# Binding beside Cys96 and Cys97: a nanobody on a LysR-type domain

Cys97 is the residue to notice at this site. It sits beside Cys96 on a helix of the target, close to Ile100 and Ala101, so a small greasy patch lies among charged neighbors: Glu104 and Lys105 on one side, Glu26, Glu29 and Lys30 on the other. The target is an HTH lysR-type domain-containing protein from Eubacteriales. LysR-type proteins are bacterial transcription regulators that use a helix-turn-helix to bind DNA.

Target sequence: MENNLKVKIRIHLFTNSKCYGPGIQEVLEKVDTFGSLRSAAADMNMAYSKAWKMVKTCEESLGFKLLISSTGGKNGGGAHLTDEARMFMEAYNQYCCEVIAFSEKLLEKKFGFYKNN

The binder is a nanobody, numbered sequentially along the chain rather than by an antibody scheme.

Starting binder: QVQLAETGGGLVQPGGARTLSCAASESISKPYAMGWYRQAPGKPRELVAEIYIDGSTSYGDSLKGRFTISRDNAANTVNLQMNNLAPEDTALYYCNAKGLRFSKIRDYWGQGTQVTVSS

A model of the two together, with the target as the first chain:
């Protein structure tokens, strides 16, 4: 009836301050999916201004642009990921995947005595 | 659209062998683990074998080294070699992939392929 232990990991990368973590990764992935920051923010139940500030703060800390905005339309323009953003997002995903895989194996090694049979 | 496609199921005599194959579509990019689970009627789904992105493997407790999982170097394909099959191995075998998207762990499941070992 009882379940095995599980682990949850949130990874934040730093330069001079915390600049990249699961939140910004999700925003960027959803911009790629929906084609605009406004739509990505709406899907996350996040204020557009908060999403915009997250992106701009991250760009400043990293030293490169994450989004290219297109202008026009009454709802604002769309947005697209820069090549730098795509490379960074890919590396972050790979980093997290490797950490998660290692963490799951380590959990079994360190906590394998916890069983529910 | 199918994201995981299993092949290789069917009817097998006791003592026989089978290889199951699973191909993942490109939409499942870079899973950190892929593997096989099985479910016999009236029983919970159970782990058969799993292979992680670092090549390490894990197997279900009751398999006695009869099953081997491997990953194709071309990526996105895993194989399960099953040897010395017995009636208790009769089950629906599911391919599974685990990835990370929108900052959440995502489980992807195939439709399953039936392996039936004659009684």
């Amino acid at each position: 009836m009882e379940n095995n232990l599980k682990v949850k990991i949130r990874i934040h990368l730093f330069t001079n301050s915390k600049c990249y973590g699961p939140g910004i990764q999700e925003v960027l992935e959803k911009v790629d999916t929906f084609g605009s920051l406004r739509s990505a923010a709406a899907d996350m139940n996040m204020a557009y201004s908060k999403a915009w500030k997250m992106v701009k703060t991250c760009e400043e800390s990293l030293g490169f642009k994450l989004l290219i905005s297109s202008t026009g339309g009454k709802n604002g323009g769309g947005a697209h990921l820069t090549d730098e953003a795509r490379m960074f997002m890919e590396a972050y995903n790979q980093y997290c995947c490797e950490v998660i895989a290692f963490s799951e194996k380590l959990l079994e090694k360190k906590f394998g005595f916890y069983k529910n049979n | 659209q199918v994201q995981l496609a299993e092949t290789g199921g069917g009817l097998v005599q006791p003592g026989g062998a089978r290889t199951l194959s699973c191909a993942a579509s490109e939409s499942i990019s870079k899973p950190y683990a892929m593997g096989w689970y099985r479910q016999a009627p009236g029983k919970p789904r159970e782990l058969v074998a799993e292979i992680y992105i670092d090549g390490s493997t894990s197997y279900g407790d009751s398999l006695k080294g009869r099953f081997t999982i491997s990953r194709d170097n071309a990526a996105n394909t895993v194989n399960l070699q099953m040897n010395n099959l017995a009636p208790e191995d009769t089950a629906l075998y599911y391919c599974n992939a685990k990835g990370l998207r929108f900052s959440k762990i995502r489980d992807y499941w195939g439709q399953g392929t039936q392996v039936t070992v004659s009684s």

At the start, the binder's Tyr32 (CDR1) covered the target's Cys97, Ile100 and Ala101 and hydrogen-bonded to Glu104. Its Asp54 and Ser56 (CDR2) held Lys105, while CDR3 supplied Leu100 over Cys96 and Ile100, and Phe102 near Glu26, Glu29 and Lys30. Everything below, structures and rankings alike, was computed at the modelled interface; nothing was measured. Each round was compared with the baseline, meaning the best design so far.

## The CDR3 tip and the Glu26 to Lys30 helix

Round 1 was F102W, and it ranked lower, so the baseline stayed. Phe102 had rested on the target's Glu26, Glu29 and Lys30, with its backbone hydrogen-bonded to Glu29. The model could not place Trp102 with confidence, so the contacts don't explain the drop. One possibility is that the bulkier ring did not fit the loop as it stood.

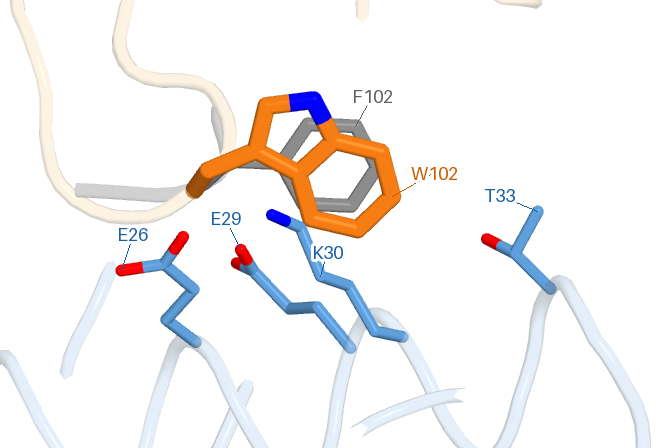
Close-up of F102W near the target's Glu26, Glu29, Lys30 and Thr33, with the old side chain gray, the new one orange and target residues blue. Here and below, any dashes link polar atoms that lie close in one sampled model; the text goes by what most predictions agree on, which may be fewer bonds.

Round 2 was F102W/I105Q. The pair was predicted to improve binding and became the new baseline. Trp102 now covered the target's Glu26, Glu29, Lys30 and Thr33, and kept the backbone bond to Glu29. Ile105 had made only slight contact with Ile100; Gln105 hydrogen-bonded through its side chain to the backbone of Val7 and Ile9. A polar side chain probably suits that exposed loop backbone better than a greasy one. The binder's Lys98 also gained a salt bridge with Glu104. I105Q was never tried alone, so the credit belongs to the pair.

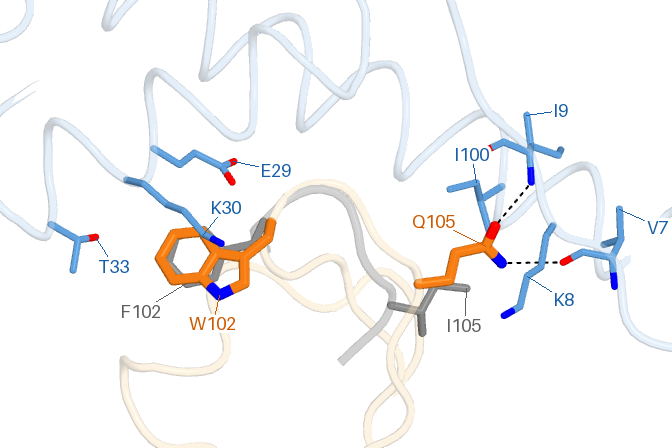
Close-up of F102W/I105Q with the target's Val7, Lys8, Ile9, Glu29, Lys30, Thr33 and Ile100.

## Tyr32 and Trp102, at opposite ends of the site

Round 3 was Y32M, and the modelled interaction got much weaker; the baseline stood. Tyr32 had combined packing on the target's Cys97, Ile100 and Ala101 with a hydrogen bond to Glu104. Methionine is greasy enough for the patch but has no group to hydrogen-bond with Glu104, which may be the problem. Its pose was uncertain, so that remains a guess.

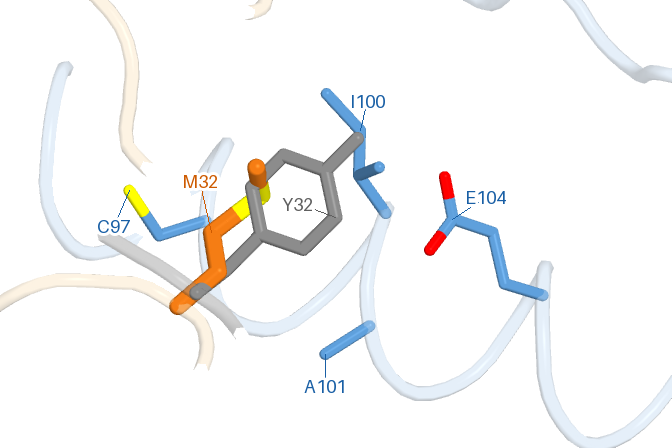
Close-up of Y32M with the target's Cys97, Ile100, Ala101 and Glu104.

Round 4 was W102E, which ranked far lower and was dropped. The swap replaced a broad aromatic surface with a short acid beside the target's Glu26 and Glu29. Repulsion between like charges is a reasonable inference, although the model gave no dependable position for the new side chain.

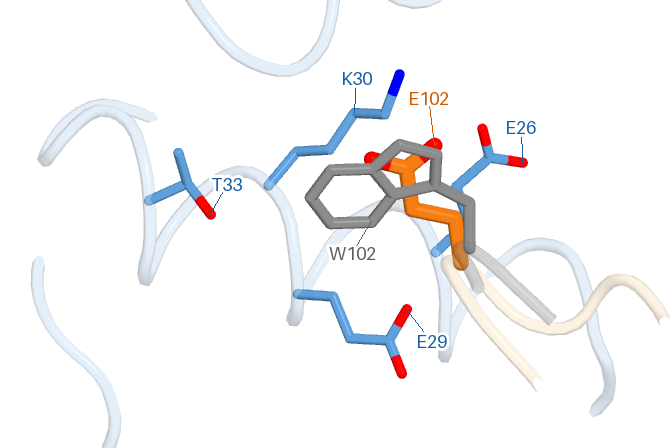
Close-up of W102E with the target's Glu26, Glu29, Lys30 and Thr33.

## Lys105 and the cysteine patch

Round 5 was D54S, predicted to impair binding, so it was not kept. Asp54 had formed a salt bridge with the target's Lys105. Ser54 carries no charge and made no lasting contact, and the neighboring Ser56 lost its own hydrogen bond to Lys105. New contacts from the binder's Tyr52 to Glu104 and from the backbone of Thr57 to Lys105 evidently did not make up for this.

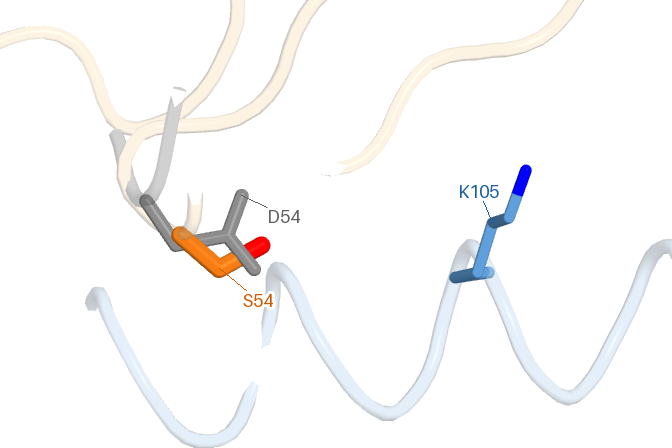
Close-up of D54S with the target's Lys105.

Round 6 was Y32H/Y52H, and it ranked lower, leaving the baseline in place. His32 kept the contacts of Tyr32, including the bond to the target's Glu104. His52 still touched Lys105 but lost Ala101, perhaps because its ring is smaller. Two salt bridges to the target also disappeared, from the binder's Lys30 to Glu90 and from its Lys98 to Glu104. The two swaps can't be separated.

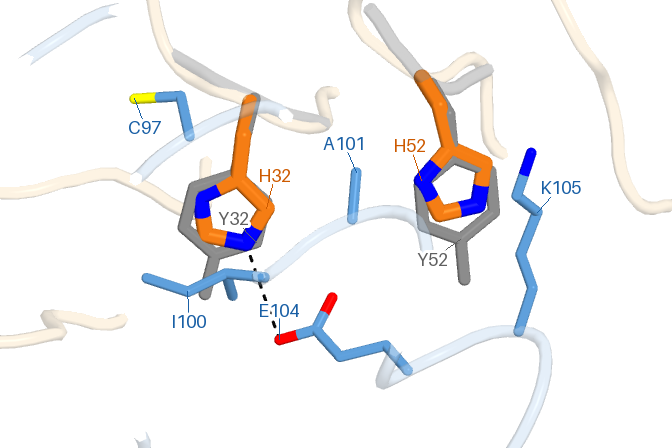
Close-up of Y32H/Y52H with the target's Cys97, Ile100, Ala101, Glu104 and Lys105.

Round 7 was S56T/L100T, and the modelled interaction became far weaker; neither swap went forward. Ser56 had hydrogen-bonded to the target's Lys105, and Leu100 had filled the patch of Cys96, Cys97 and Ile100. Threonine at 100 is smaller and more polar, a likely poor match for that patch. Neither new side chain was placed reliably, and the blame can't be divided.

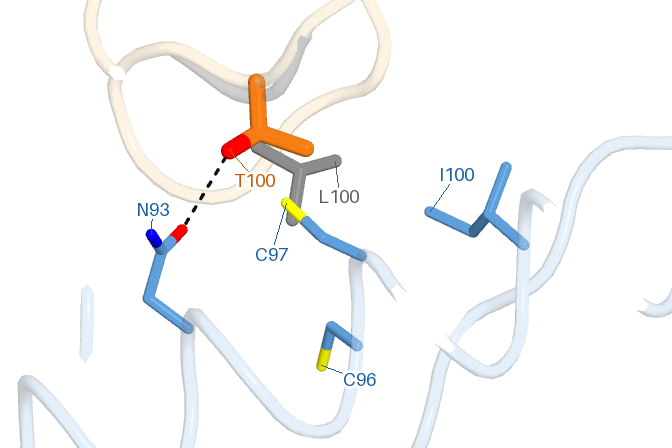
Close-up of L100T with the target's Asn93, Cys96, Cys97 and Ile100.

Round 8 was Y32Q, which ranked far lower, so Tyr32 remained. Glutamine can still hydrogen-bond, but it has no aromatic ring to lay over the target's Cys97, Ile100 and Ala101. That loss may account for the result, though the modelled pose was again unreliable.

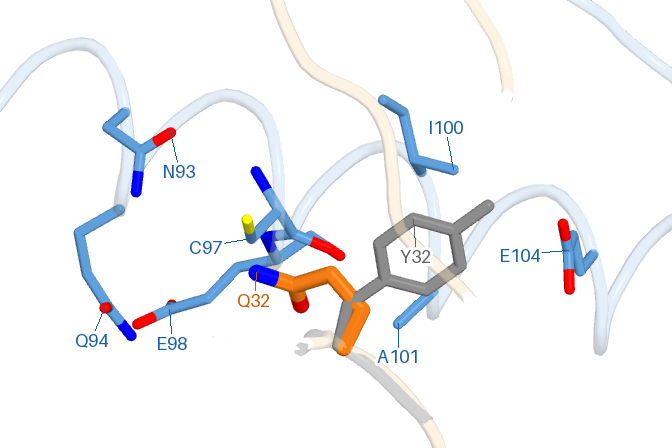
Close-up of Y32Q, laid onto the earlier design's pose, with the target's Asn93, Gln94, Cys97, Glu98, Ile100, Ala101 and Glu104.

Round 9 was D54E/L100V, predicted to impair binding severely, and it was discarded. Glutamate keeps the charge that paired with the target's Lys105 but is longer; valine stays greasy but is shorter than the leucine that reached Cys96, Cys97 and Ile100. Size may therefore matter at one or both positions. With no trustworthy placement for either, the round doesn't show which.

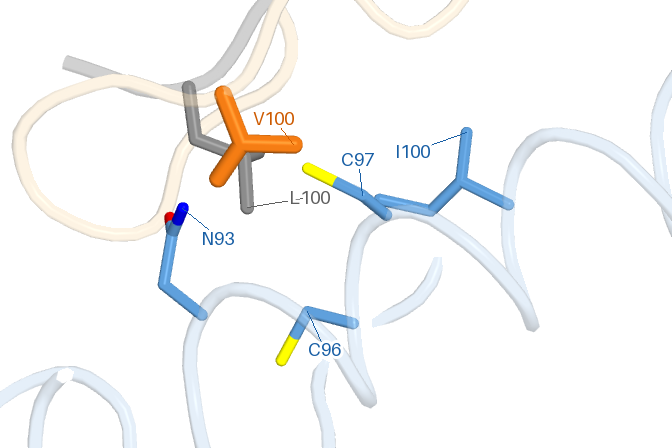
Close-up of L100V with the target's Asn93, Cys96, Cys97 and Ile100.

## Around Glu104

Round 10 was K98R. It ranked higher and became the new baseline. Lys98 already had a salt bridge with the target's Glu104, and Arg98 kept it. Two more salt bridges appeared elsewhere in CDR3: the binder's Lys104 with Glu26, and its Asp107 with Lys6. These added charge pairs may explain the gain, since the contact at 98 itself stayed the same in kind.

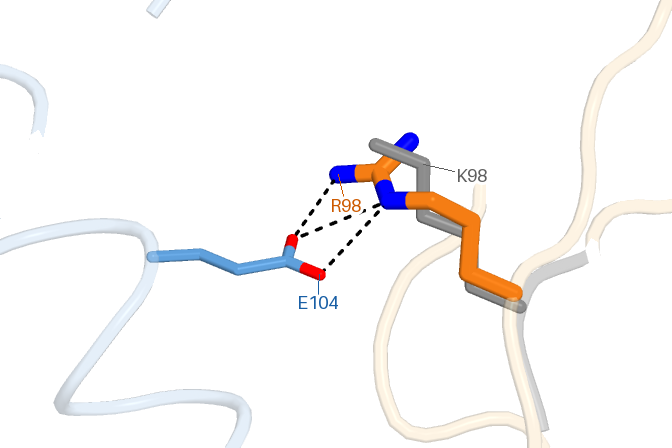
Close-up of K98R with the target's Glu104.

Round 11 was I53P/L100N, and it ranked far lower; the baseline was unchanged. Ile53 had made only light contact with the target's Gln94, Cys97 and Ala101, whereas Leu100 sat firmly on Cys96, Cys97 and Ile100. Polar asparagine is probably a poor partner for that patch, but proline could also have disturbed CDR2, and neither residue was confidently posed.

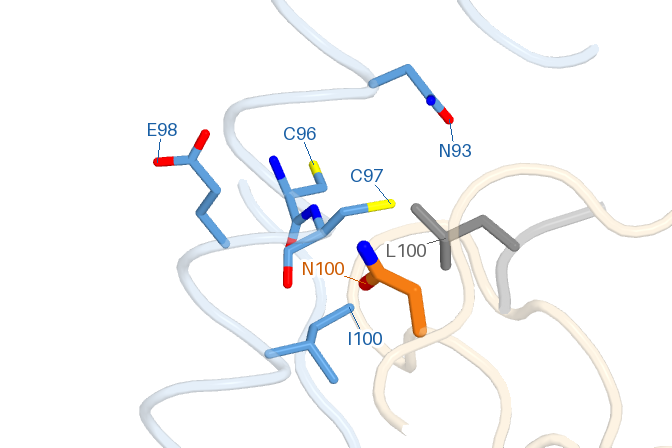
Close-up of L100N, laid onto the earlier design's pose, with the target's Asn93, Cys96, Cys97, Glu98 and Ile100.

Round 12 was Y32R/S58R, predicted to weaken binding and not carried forward. Arg32 still covered the target's Cys97, Ile100 and Ala101, and exchanged the hydrogen bond to Glu104 for a salt bridge. Arg58 gained a salt bridge with Glu108, where Ser58 had made no lasting contact. The binder's Tyr52 lost its packing on Ala101. Extra charge evidently did not repay whatever the pair cost.

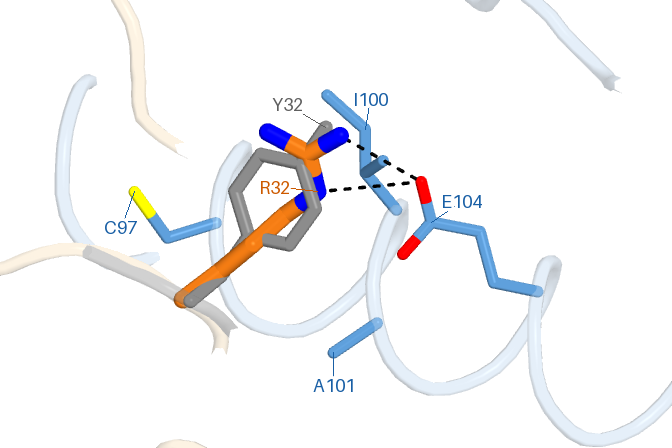
Close-up of Y32R with the target's Cys97, Ile100, Ala101 and Glu104.

## The rest of CDR3 and the Glu108 edge

Round 13 was W102N/Q105E, and the modelled interaction got far weaker, so both residues reverted. Asparagine is too small to replace the tryptophan's cover over the target's Glu26, Glu29, Lys30 and Thr33. Glutamate replaced the glutamine bound to the backbone of Val7 and Ile9. Either change could have hurt, and the model settled on no clear pose.

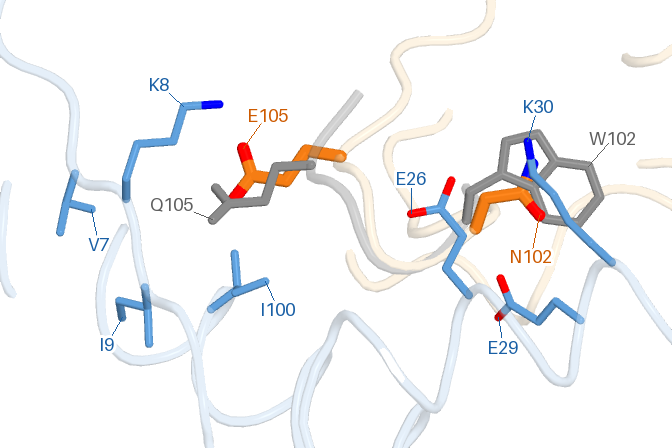
Close-up of W102N/Q105E with the target's Val7, Lys8, Ile9, Glu26, Glu29, Lys30 and Ile100.

Round 14 was R98M/S103Q, which ranked lower and left the baseline standing. Met98 has no charge and lost the salt bridge with the target's Glu104; Tyr32 lost its contacts with Glu104 too. Gln103 kept Pro22 and Gln25, added Glu26, and still hydrogen-bonded to Glu29. The visible losses thus lay mostly around Glu104, although the swaps were tested only together.

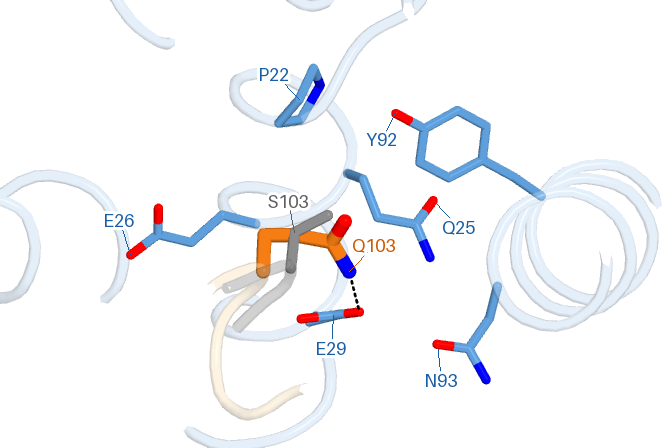
Close-up of S103Q with the target's Pro22, Gln25, Glu26, Glu29, Tyr92 and Asn93.

Round 15 was W102E again, now on the newer baseline, and it was once more predicted to impair binding. This time Glu102 had a clear position: it formed a salt bridge with the target's Lys30 but sat close to the like-charged Glu26. The binder's Lys104 lost its salt bridge with Glu26. One new charge pair seemingly could not replace the tryptophan's broad contact.

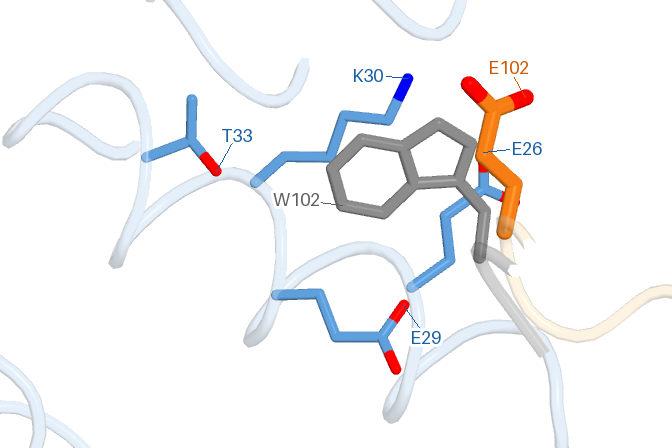
Close-up of W102E on the newer baseline, with the target's Glu26, Glu29, Lys30 and Thr33.

Round 16 was S58K, and it ranked about level with the baseline, which was kept. Lys58 gained a salt bridge with the target's Glu108, while the binder's Asp107 lost its salt bridge with Lys6. Trading one charge pair for another may be why little changed.

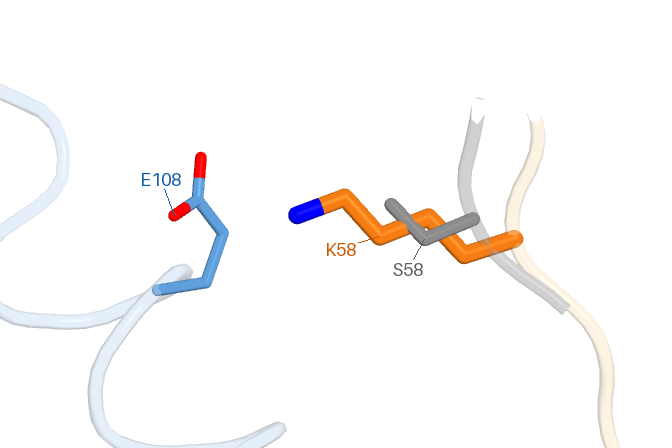
Close-up of S58K with the target's Glu108.

The best design overall was therefore the one from round 10, which carries F102W, I105Q and K98R. It ranked far higher than the start, and its interface is predicted with moderate confidence.

Final binder: QVQLAETGGGLVQPGGARTLSCAASESISKPYAMGWYRQAPGKPRELVAEIYIDGSTSYGDSLKGRFTISRDNAANTVNLQMNNLAPEDTALYYCNARGLRWSKQRDYWGQGTQVTVSS

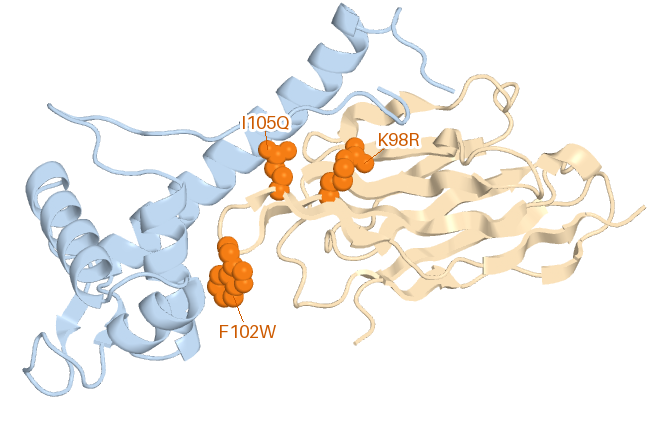
The whole final complex, with the target pale blue, the binder pale orange and the side chains that differ from the start shown as orange spheres.

## What this target wants from a binder

The predictions favor a greasy center with matched charges around it. Over the target's Cys97, Ile100 and Ala101, tyrosine at 32 outranked all four replacements; methionine and glutamine failed alone, histidine and arginine only in pairs. Leucine at 100 suits Cys96, Cys97 and Ile100, and threonine, valine and asparagine all did badly there, though always alongside a second swap.

Around that center, position 98 favors a positive charge facing Glu104, with arginine ahead of lysine. Position 54 favors aspartate for Lys105: serine was worse alone, and glutamate failed in a pair. At 102, a broad aromatic side chain looks best, but tryptophan ranked higher only together with glutamine at 105, whose side chain reaches the backbone of Val7 and Ile9. An acid at 102, near Glu26, is best avoided. Position 58 appears tolerant, since reaching Glu108 with lysine brought no clear gain. A new salt bridge is worth little, in these predictions, if it costs packing or another charge pair.